The target is spermidine acetyltransferase, with the sequence: MIRLEAITKDNFQECIYLDIEEDQKKFVAANIYSIAGAYVALTNKDFIPMIYAIYYKDIMVGFIAMSYELENGAYYYDVYRFMIDKRYQNKGYGKEALQKALEIIRTYPHGKASVVKVIYTKDNLKAKKIYESIGFKDTGSVNSDGEIIAQLHL

The starting binder is a nanobody, numbered sequentially along its chain: QVQLVESGGGLVQAGGSLRLSCAASRRFYGVEIMAWFRQAPGKEREFVAKINIGDDSTTYGDSVKGRFTISRDKGKNTVYLQMDSLKPEDTAVYYCAALYREYEGSRRYLELYWGQGTQVTVSS

Backbone model:
Amino acid sequence: MIRLEAITKDNFQECIYLDIEEDQKKFVAANIYSIAGAYVALTNKDFIPMIYAIYYKDIMVGFIAMSYELENGAYYYDVYRFMIDKRYQNKGYGKEALQKALEIIRTYPHGKASVVKVIYTKDNLKAKKIYESIGFKDTGSVNSDGEIIAQLHL
Amino acid sequence: QVQLVESGGGLVQAGGSLRLSCAASRRFYGVEIMAWFRQAPGKEREFVAKINIGDDSTTYGDSVKGRFTISRDKGKNTVYLQMDSLKPEDTAVYYCAALYREYEGSRRYLELYWGQGTQVTVSS
């Protein structure tokens, strides 16, 4: 059973080192950037972050970071980071975690919105397949980094 | 584990009213949101209303806004959905849902619980 668990003093170091080899821990990990960004968003009131470690039973297998924000007069939810540690990939954990996240989002925890957005690189066929299987559709737009923007209607 | 039990469904004429109740088997301690969803035959489950337990703020689906009111009894583990000005398109199974913040030792996680549903039928 997949669970979305709070980041705490007891688990945050494990979370920031997901996909990081022991000899590479001296470098800034990608998940720490998202966790720090969530703190900054709260202090600046930029967006409302929703960040969680992904667990299968007692094992941390991944990380998901989401937001609720306003753009061009419309509120939306966004998944701005989503990863499953390579040791635990190809076991369905990513799809299950996204499905659980969407069930939670459909309760509108921070307010009503019409869509959930995700981003992925055009070369990432695995992510594309997962998002399409859940019901995300490409918007035809890309962000400034050239990543494809897809969305799912709530 | 939380069990949610809906009641108050039934048959009603268009223009009429019903009041649904959802009783939780555990106190609302740890509950972030109580919500109602509905599912008509052949359709996907649709958001109806929610109430945030911390501040009692509410949100409604567009098709029910102005006609339905979600509320709760602060002294009981119960949330209500007052449904007024009912229309045949409101016919559905109505489900209560509760988003809990659960604890296992120092670990904290979100869990969404669902009731079994109660049938509401609005005749023309």
């Amino acid at each position: 059973m997949i669970r979305l668990e709070a980041i705490t003093k007891d688990n945050f170091q494990e979370c920031i080192y997901l996909d990081i080899e022991e000899d590479q821990k001296k470098f800034v990990a990608a998940n720490i950037y998202s966790i720090a960004g969530a703190y900054v968003a709260l202090t600046n009131k930029d967006f409302i972050p929703m960040i969680y470690a992904i667990y299968y039973k007692d094992i941390m297998v991944g990380f998901i970071a989401m937001s609720y924000e306003l753009e061009n007069g419309a509120y939306y939810y966004d998944v701005y980071r989503f990863m499953i540690d390579k040791r635990y990939q190809n076991k369905g954990y990513g799809k299950e975690a996204l499905q659980k996240a969407l069930e939670i989002i459909r309760t509108y925890p921070h307010g009503k919105a019409s869509v959930v957005k995700v981003i992925y690189t055009k070369d990432n066929l695995k992510a594309k397949k997962i998002y399409e299987s859940i019901g995300f559709k490409d918007t035809g737009s890309v962000n400034s980094d050239g990543e494809i923007i897809a969305q799912l209607h709530l | 584990q939380v069990q949610l039990v809906e009641s108050g469904g039934g048959l009603v004429q268009a223009g009429g009213s019903l009041r649904l109740s959802c009783a939780a088997s555990r106190r609302f301690y740890g509950v972030e949101i109580m919500a109602w969803f509905r599912q008509a035959p052949g359709k996907e489950r649709e958001f109806v209303a929610k109430i945030n337990i911390g501040d009692d703020s509410t949100t409604y689906g567009d098709s029910v806004k102005g006609r339905f009111t979600i509320s709760r009894d602060k002294g009981k583990n119960t949330v209500y959905l007052q449904m007024d000005s009912l229309k045949p398109e409101d016919t559905a199974v109505y489900y209560c849902a509760a988003l809990y913040r659960e604890y296992e030792g120092s670990r904290r996680y979100l869990e969404l619980y669902w009731g079994q549903g109660t049938q509401v039928t609005v005749s023309s």

All structures and binding effects here are model predictions, so experiments could show something different.

What happens when the binder's Tyr109 is changed to Gln? This CDR3 tyrosine hydrogen-bonds to the target's Arg3 and lies against both Arg3 and Glu5. The predicted effect is strongly negative, and the model cannot place the variant reliably. Glutamine can hydrogen-bond, but probably cannot replace the ring's broad contact.

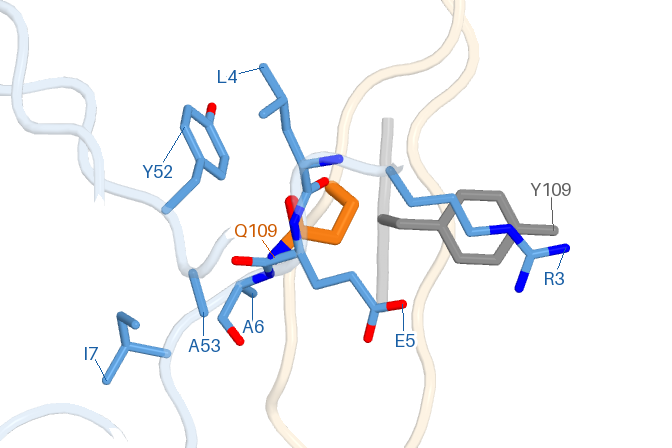
Tyr109 to Gln, overlaid on the earlier pose near target Arg3 and Glu5, with the old side chain gray, the new one orange and target residues blue. The close-ups each come from a single predicted structure, whose polar contacts are dashed; a bond that most other predictions lack is treated as absent in the text.

What comes of Glu104 to Tyr, Arg108 to Ile and Leu112 to Tyr together? In the binder's CDR3, Glu104 forms a salt bridge with target Arg3, Arg108 touches Ala6 and pairs with its backbone, and Leu112 rests on the helix residues Glu103 and Thr107. By the model, this variant is much less likely to bind. Its position is uncertain, and although the lost charge pair may matter, no substitution can be singled out.

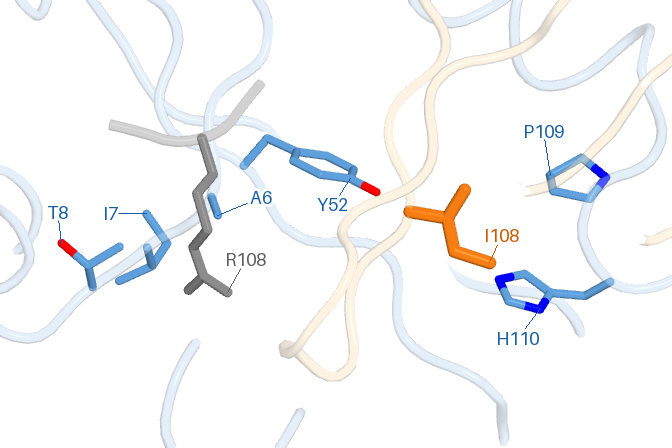
Arg108 to Ile, overlaid on the earlier pose near target Ala6, Ile7 and Thr8.

How does the binder respond to Arg107 to Gly, Arg108 to Lys and Leu112 to His? Arg107, also in CDR3, forms salt bridges with target Glu5 and Asp58, leans on Glu5 and Tyr55, and hydrogen-bonds to the Lys57 backbone, while sitting near the like-charged Arg3. The other two meet Ala6 and the helix. The predicted effect is large and negative, with no dependable binding arrangement. Losing Arg107's network is a plausible cause, though it is not tested alone here.

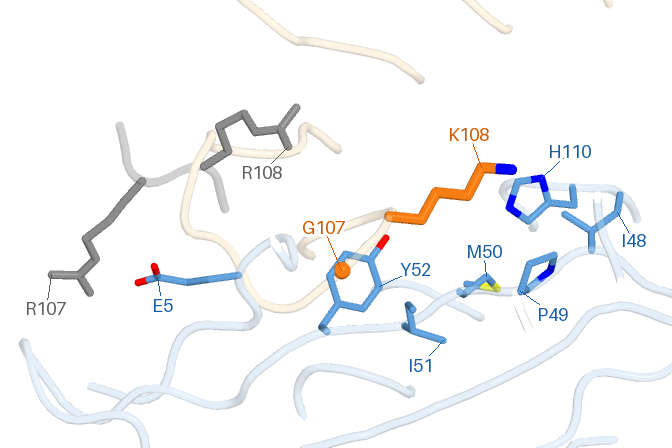
Arg107 to Gly and Arg108 to Lys, overlaid on the earlier pose near target Glu5 and Tyr52.

What about Arg107 to Asn, Arg108 to Leu and Tyr109 to Leu? These consecutive binder residues contact the target's Arg3, Glu5 and Ala6, with Arg107 also reaching Asp58. Binding becomes far less likely, by the model, which finds no convincing placement. The variant gives up both salt bridges and a ring, and either loss might suffice.

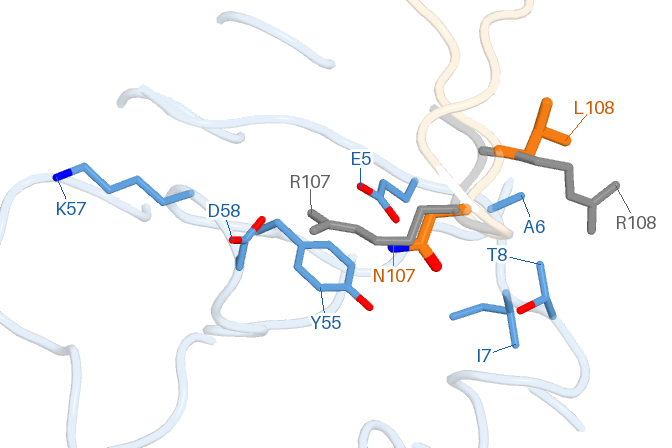
Arg107 to Asn and Arg108 to Leu, beside target Glu5, Ala6 and Asp58.

Does Glu32 to Gln make a difference? This CDR1 residue of the binder has no lasting contact with the target. The predicted effect is about neutral. Gln32 makes no lasting contact either, which suggests that the charge here matters little. The starting sequence remains the best design so far.

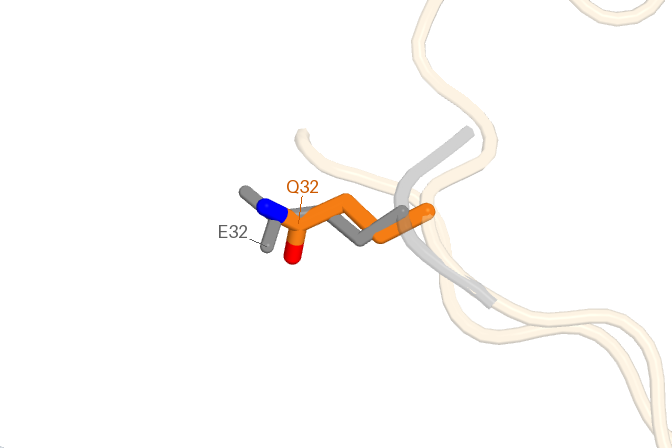
Glu32 to Gln, with no target residue close enough to draw.

What does Arg107 to Ile do by itself? The binder's arginine links target Glu5, Tyr55, Lys57 and Asp58. The predicted effect is sharply negative, and the variant has no well-defined place on the target. A short hydrocarbon side chain presumably cannot satisfy this acidic patch.

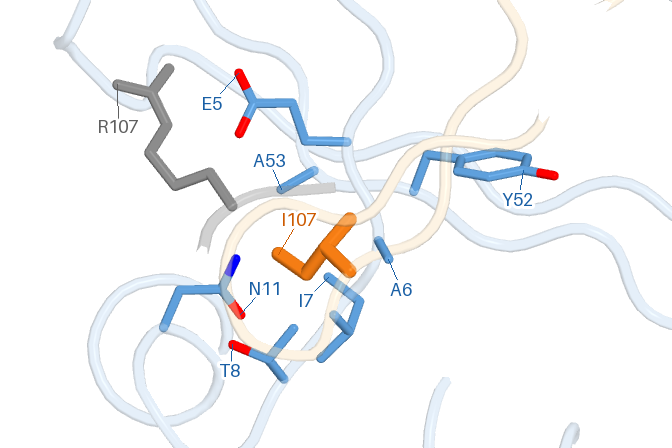
Arg107 to Ile, overlaid on the earlier pose near target Glu5 and Ala6.

How do Glu32 to Asn, Gly54 to Ala and Arg108 to Ala fare together? The binder's Glu32 and its CDR2 residue Gly54 make no consistent contact, while Arg108 touches target Ala6 and bonds to its backbone. By the model, the variant is about as likely to bind as before, and it is not kept. Asn32 and Ala54 stay out of contact, and Ala108 loses the packing but retains the hydrogen bond. Position 108 therefore seems to contribute mainly through its main chain.

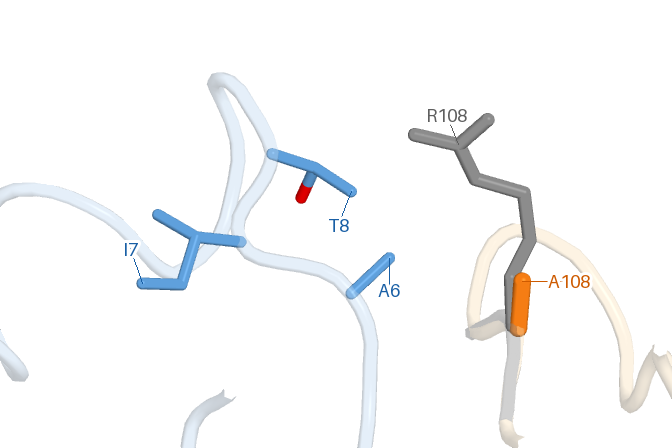
Arg108 to Ala, beside target Ala6, Ile7 and Thr8.

What is the effect of Tyr109 to His? The binder's tyrosine covers target Arg3 and Glu5 and hydrogen-bonds to Arg3. The variant is much less likely to bind, by the model, and its placement is unreliable. Histidine offers a polar ring, but perhaps lacks tyrosine's reach and surface.

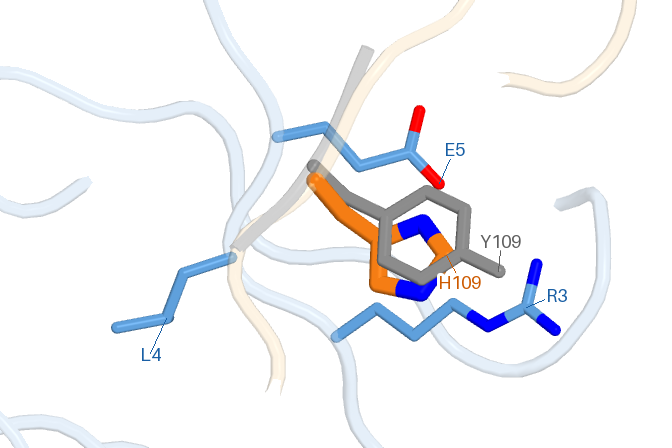
Tyr109 to His, beside target Arg3, Leu4 and Glu5.

What follows from Glu104 to Trp? The binder's glutamate pairs with the positive charge of target Arg3. A strongly negative effect is predicted, with no settled arrangement of the complex. Both aromatic replacements here remove the acid, which may be needed to offset Arg3 so close to the binder's own Arg107.

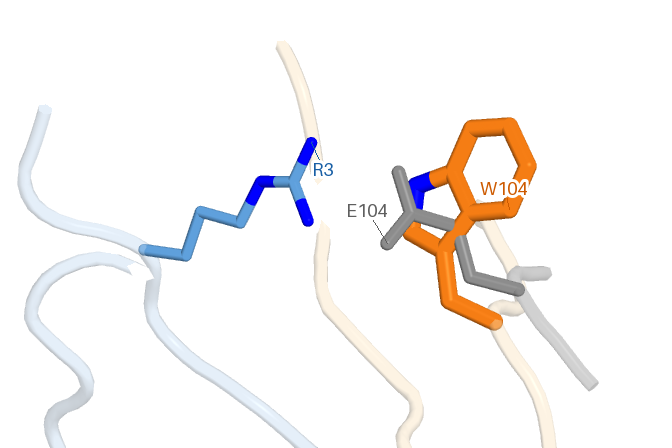
Glu104 to Trp, overlaid on the earlier pose near target Arg3.

How do Thr59 to Tyr, Arg108 to His and Leu112 to Tyr play out? The binder's Thr59, in CDR2, touches target Lys112, while Arg108 meets Ala6 and Leu112 meets Glu103 and Thr107. The model rates this variant far less likely to bind and cannot position it with any certainty. The new rings may crowd the interface, but their separate effects are unknown.

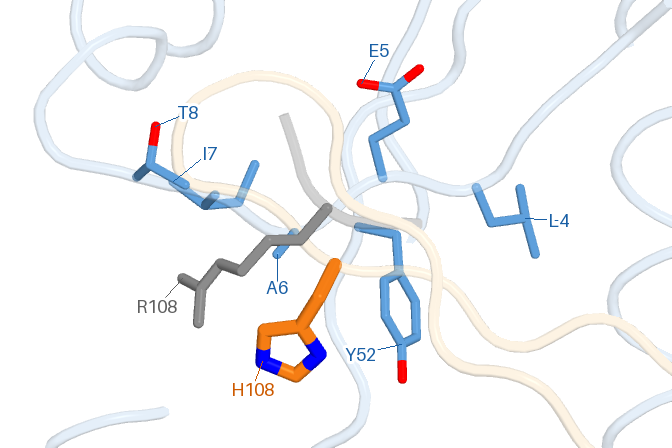
Arg108 to His, overlaid on the earlier pose near target Glu5, Ala6 and Ile7.

What happens with Ile33 to Val? This CDR1 residue of the binder sits against target Thr107 and Pro109, where a helix gives way to a loop. The predicted effect is positive. Val33 touches only Pro109, and the binder's Asn52 gains a hydrogen bond to that proline's backbone. The smaller side chain may let the loop settle differently while preserving a nonpolar contact. This variant becomes the best design so far.

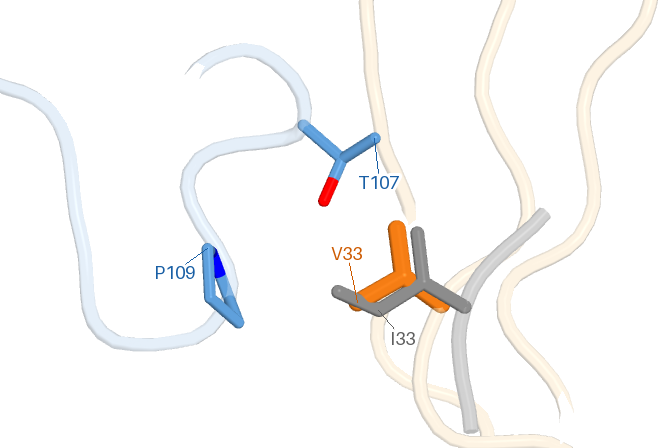
Ile33 to Val, beside target Thr107 and Pro109.

In this new background, what does Arg107 to Tyr do? The binder's arginine still bridges target Glu5 and Asp58 and contacts Tyr55 and Lys57. The predicted effect is heavily negative, leaving the binder's position in doubt. Tyrosine is large and can donate a hydrogen bond, so the missing positive charge is a likely explanation.

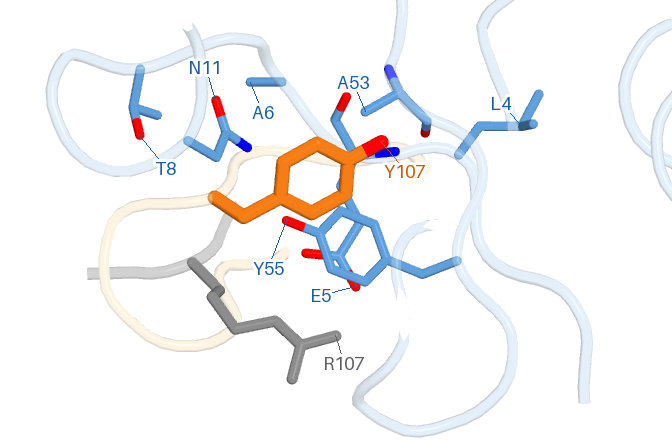
Arg107 to Tyr, overlaid on the earlier pose near target Glu5 and Tyr55.

What about Thr59 to Ile, Arg107 to Phe and Tyr109 to Trp? The binder's Thr59 touches target Lys112, Arg107 engages Glu5 and Asp58, and Tyr109 lies over Arg3 and Glu5. By the model, binding is much less likely, and no trustworthy placement emerges. Nonpolar bulk probably suits these charged partners poorly, although the blame cannot be divided.

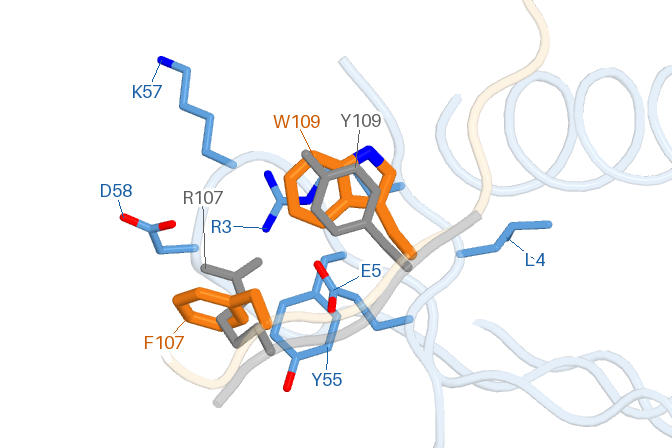
Arg107 to Phe and Tyr109 to Trp, beside target Arg3, Glu5 and Asp58.

Does Arg101 to His matter? This binder residue lies in CDR3 but makes no persistent contact with the target. The variant is more likely to bind, by the model, and becomes the best design so far. His101 makes no persistent contact either, so the contacts do not explain the gain. An indirect effect on loop shape or charge is possible.

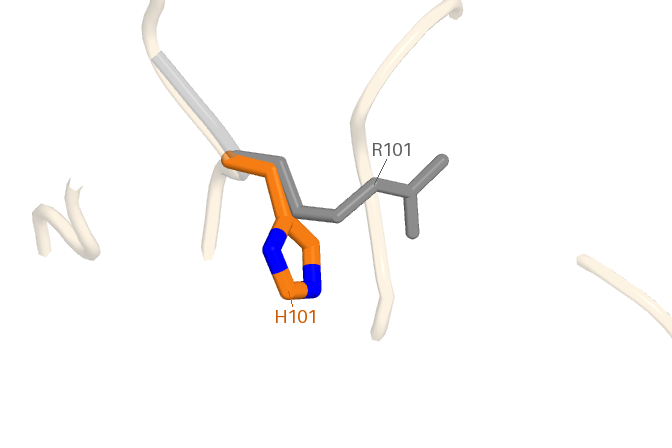
Arg101 to His, with no target residue close enough to draw.

What comes of Val33 to Ala? The binder's valine rests on target Pro109. The predicted effect is strongly negative. Ala33 no longer holds contact with the target, and the binder's Asn52 loses its hydrogen bond to Pro109. This position appears to need enough nonpolar bulk to reach the proline.

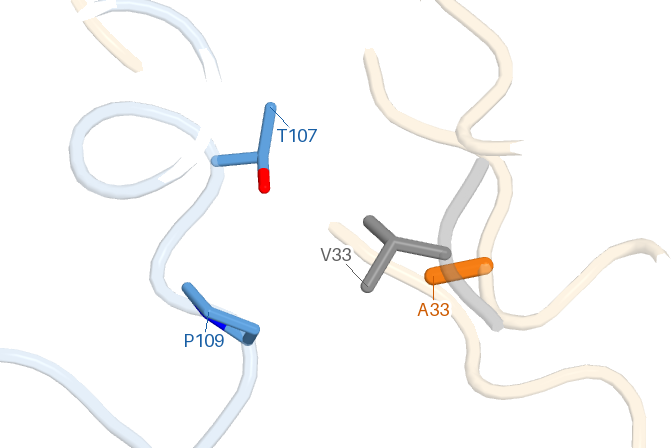
Val33 to Ala, beside target Thr107 and Pro109.

How does Arg107 to Ala fare? The binder's arginine contacts target Glu5, Tyr55, Lys57 and Asp58. The model makes this variant far less likely to bind. Ala107 only grazes Glu5, and the binder's Tyr109 also loses its hydrogen bond to Arg3. The arginine thus seems to anchor its stretch of CDR3 as well as supplying charge.

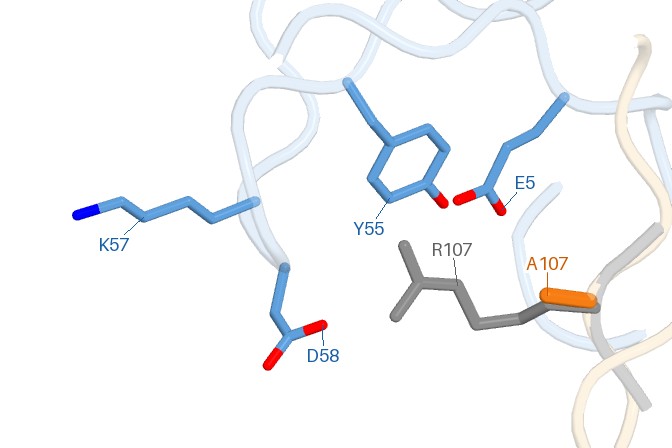
Arg107 to Ala, beside target Glu5, Tyr55, Lys57 and Asp58.

What do Glu32 to Gln, Val33 to Leu and Lys50 to Asn do together? At this stage the binder's Glu32 brushes target Pro109 and His110, Val33 rests on Pro109, and Lys50 in CDR2 hydrogen-bonds to the Tyr108 backbone. The predicted effect is positive, and all three substitutions are carried forward. Gln32 keeps the light contact, Leu33 reaches Thr107 as well as Pro109, and Asn50 bonds to the backbones of both Thr107 and Tyr108, although Asn52 loses its bond to Pro109. A closer fit around the helix end may be responsible, but no single substitution can take the credit.

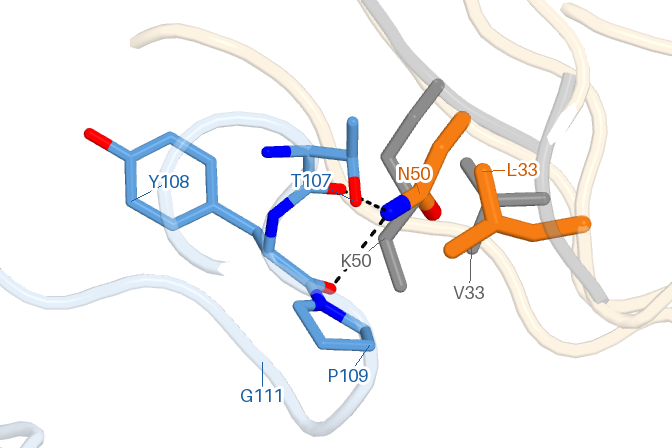
Lys50 to Asn and Val33 to Leu, beside target Thr107, Tyr108 and Pro109.

What is the result of Asn50 to Trp? The binder's asparagine hydrogen-bonds to the backbone of target Thr107 and Tyr108. The predicted effect is large and negative. Yet Trp50 keeps those bonds, and elsewhere the binder's Gln32 gains a hydrogen bond to Pro109, Tyr60 gains one to Lys112, and Glu111 forms a salt bridge with Lys100. The contacts do not account for this outcome, though the bulky ring might strain the fit.

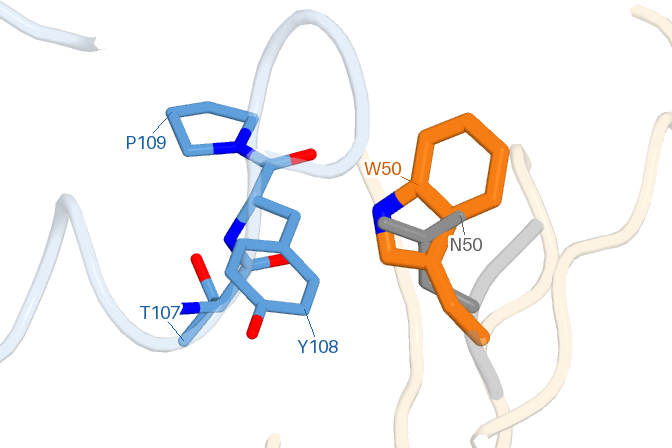
Asn50 to Trp, beside target Thr107, Tyr108 and Pro109.

The best design overall carries Glu32 to Gln, Ile33 to Leu, Lys50 to Asn and Arg101 to His. By the model, it is far more likely to bind than the starting nanobody, and its interface is predicted with confidence.

Its sequence is: QVQLVESGGGLVQAGGSLRLSCAASRRFYGVQLMAWFRQAPGKEREFVANINIGDDSTTYGDSVKGRFTISRDKGKNTVYLQMDSLKPEDTAVYYCAALYHEYEGSRRYLELYWGQGTQVTVSS

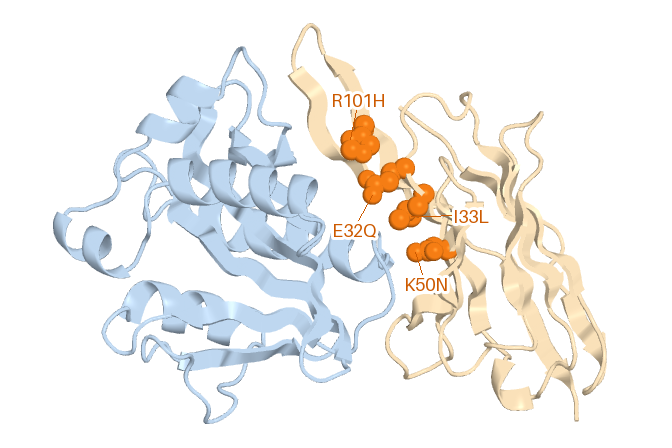
The final complex, with the target pale blue, the binder pale orange and the side chains that differ from the start as orange spheres.

For this target, the predictions favor a CDR3 that matches the charges on and around the first strand. That means the binder's Arg107 facing target Glu5 and Asp58, acidic Glu104 facing Arg3, and the Tyr109 ring over Arg3 and Glu5. Binder positions 108 and 110 pair with the target backbone at Ala6 and Leu4, and alanine appears tolerable at 108.

Along the target's helix and the loop after it, the predictions favor nonpolar contact from the binder's Phe37, Phe47, Leu99, Leu110 and Leu112, though none is tested alone. They also favor a medium-sized aliphatic residue at binder position 33 against Pro109, and a polar donor such as Asn50 facing the backbone of Thr107 and Tyr108. Histidine is preferred to arginine at binder position 101, for reasons that remain unclear. The changes to avoid, by the model, are removing the charge at 104 or 107, replacing Tyr109, shrinking position 33 to alanine, and putting tryptophan at 50.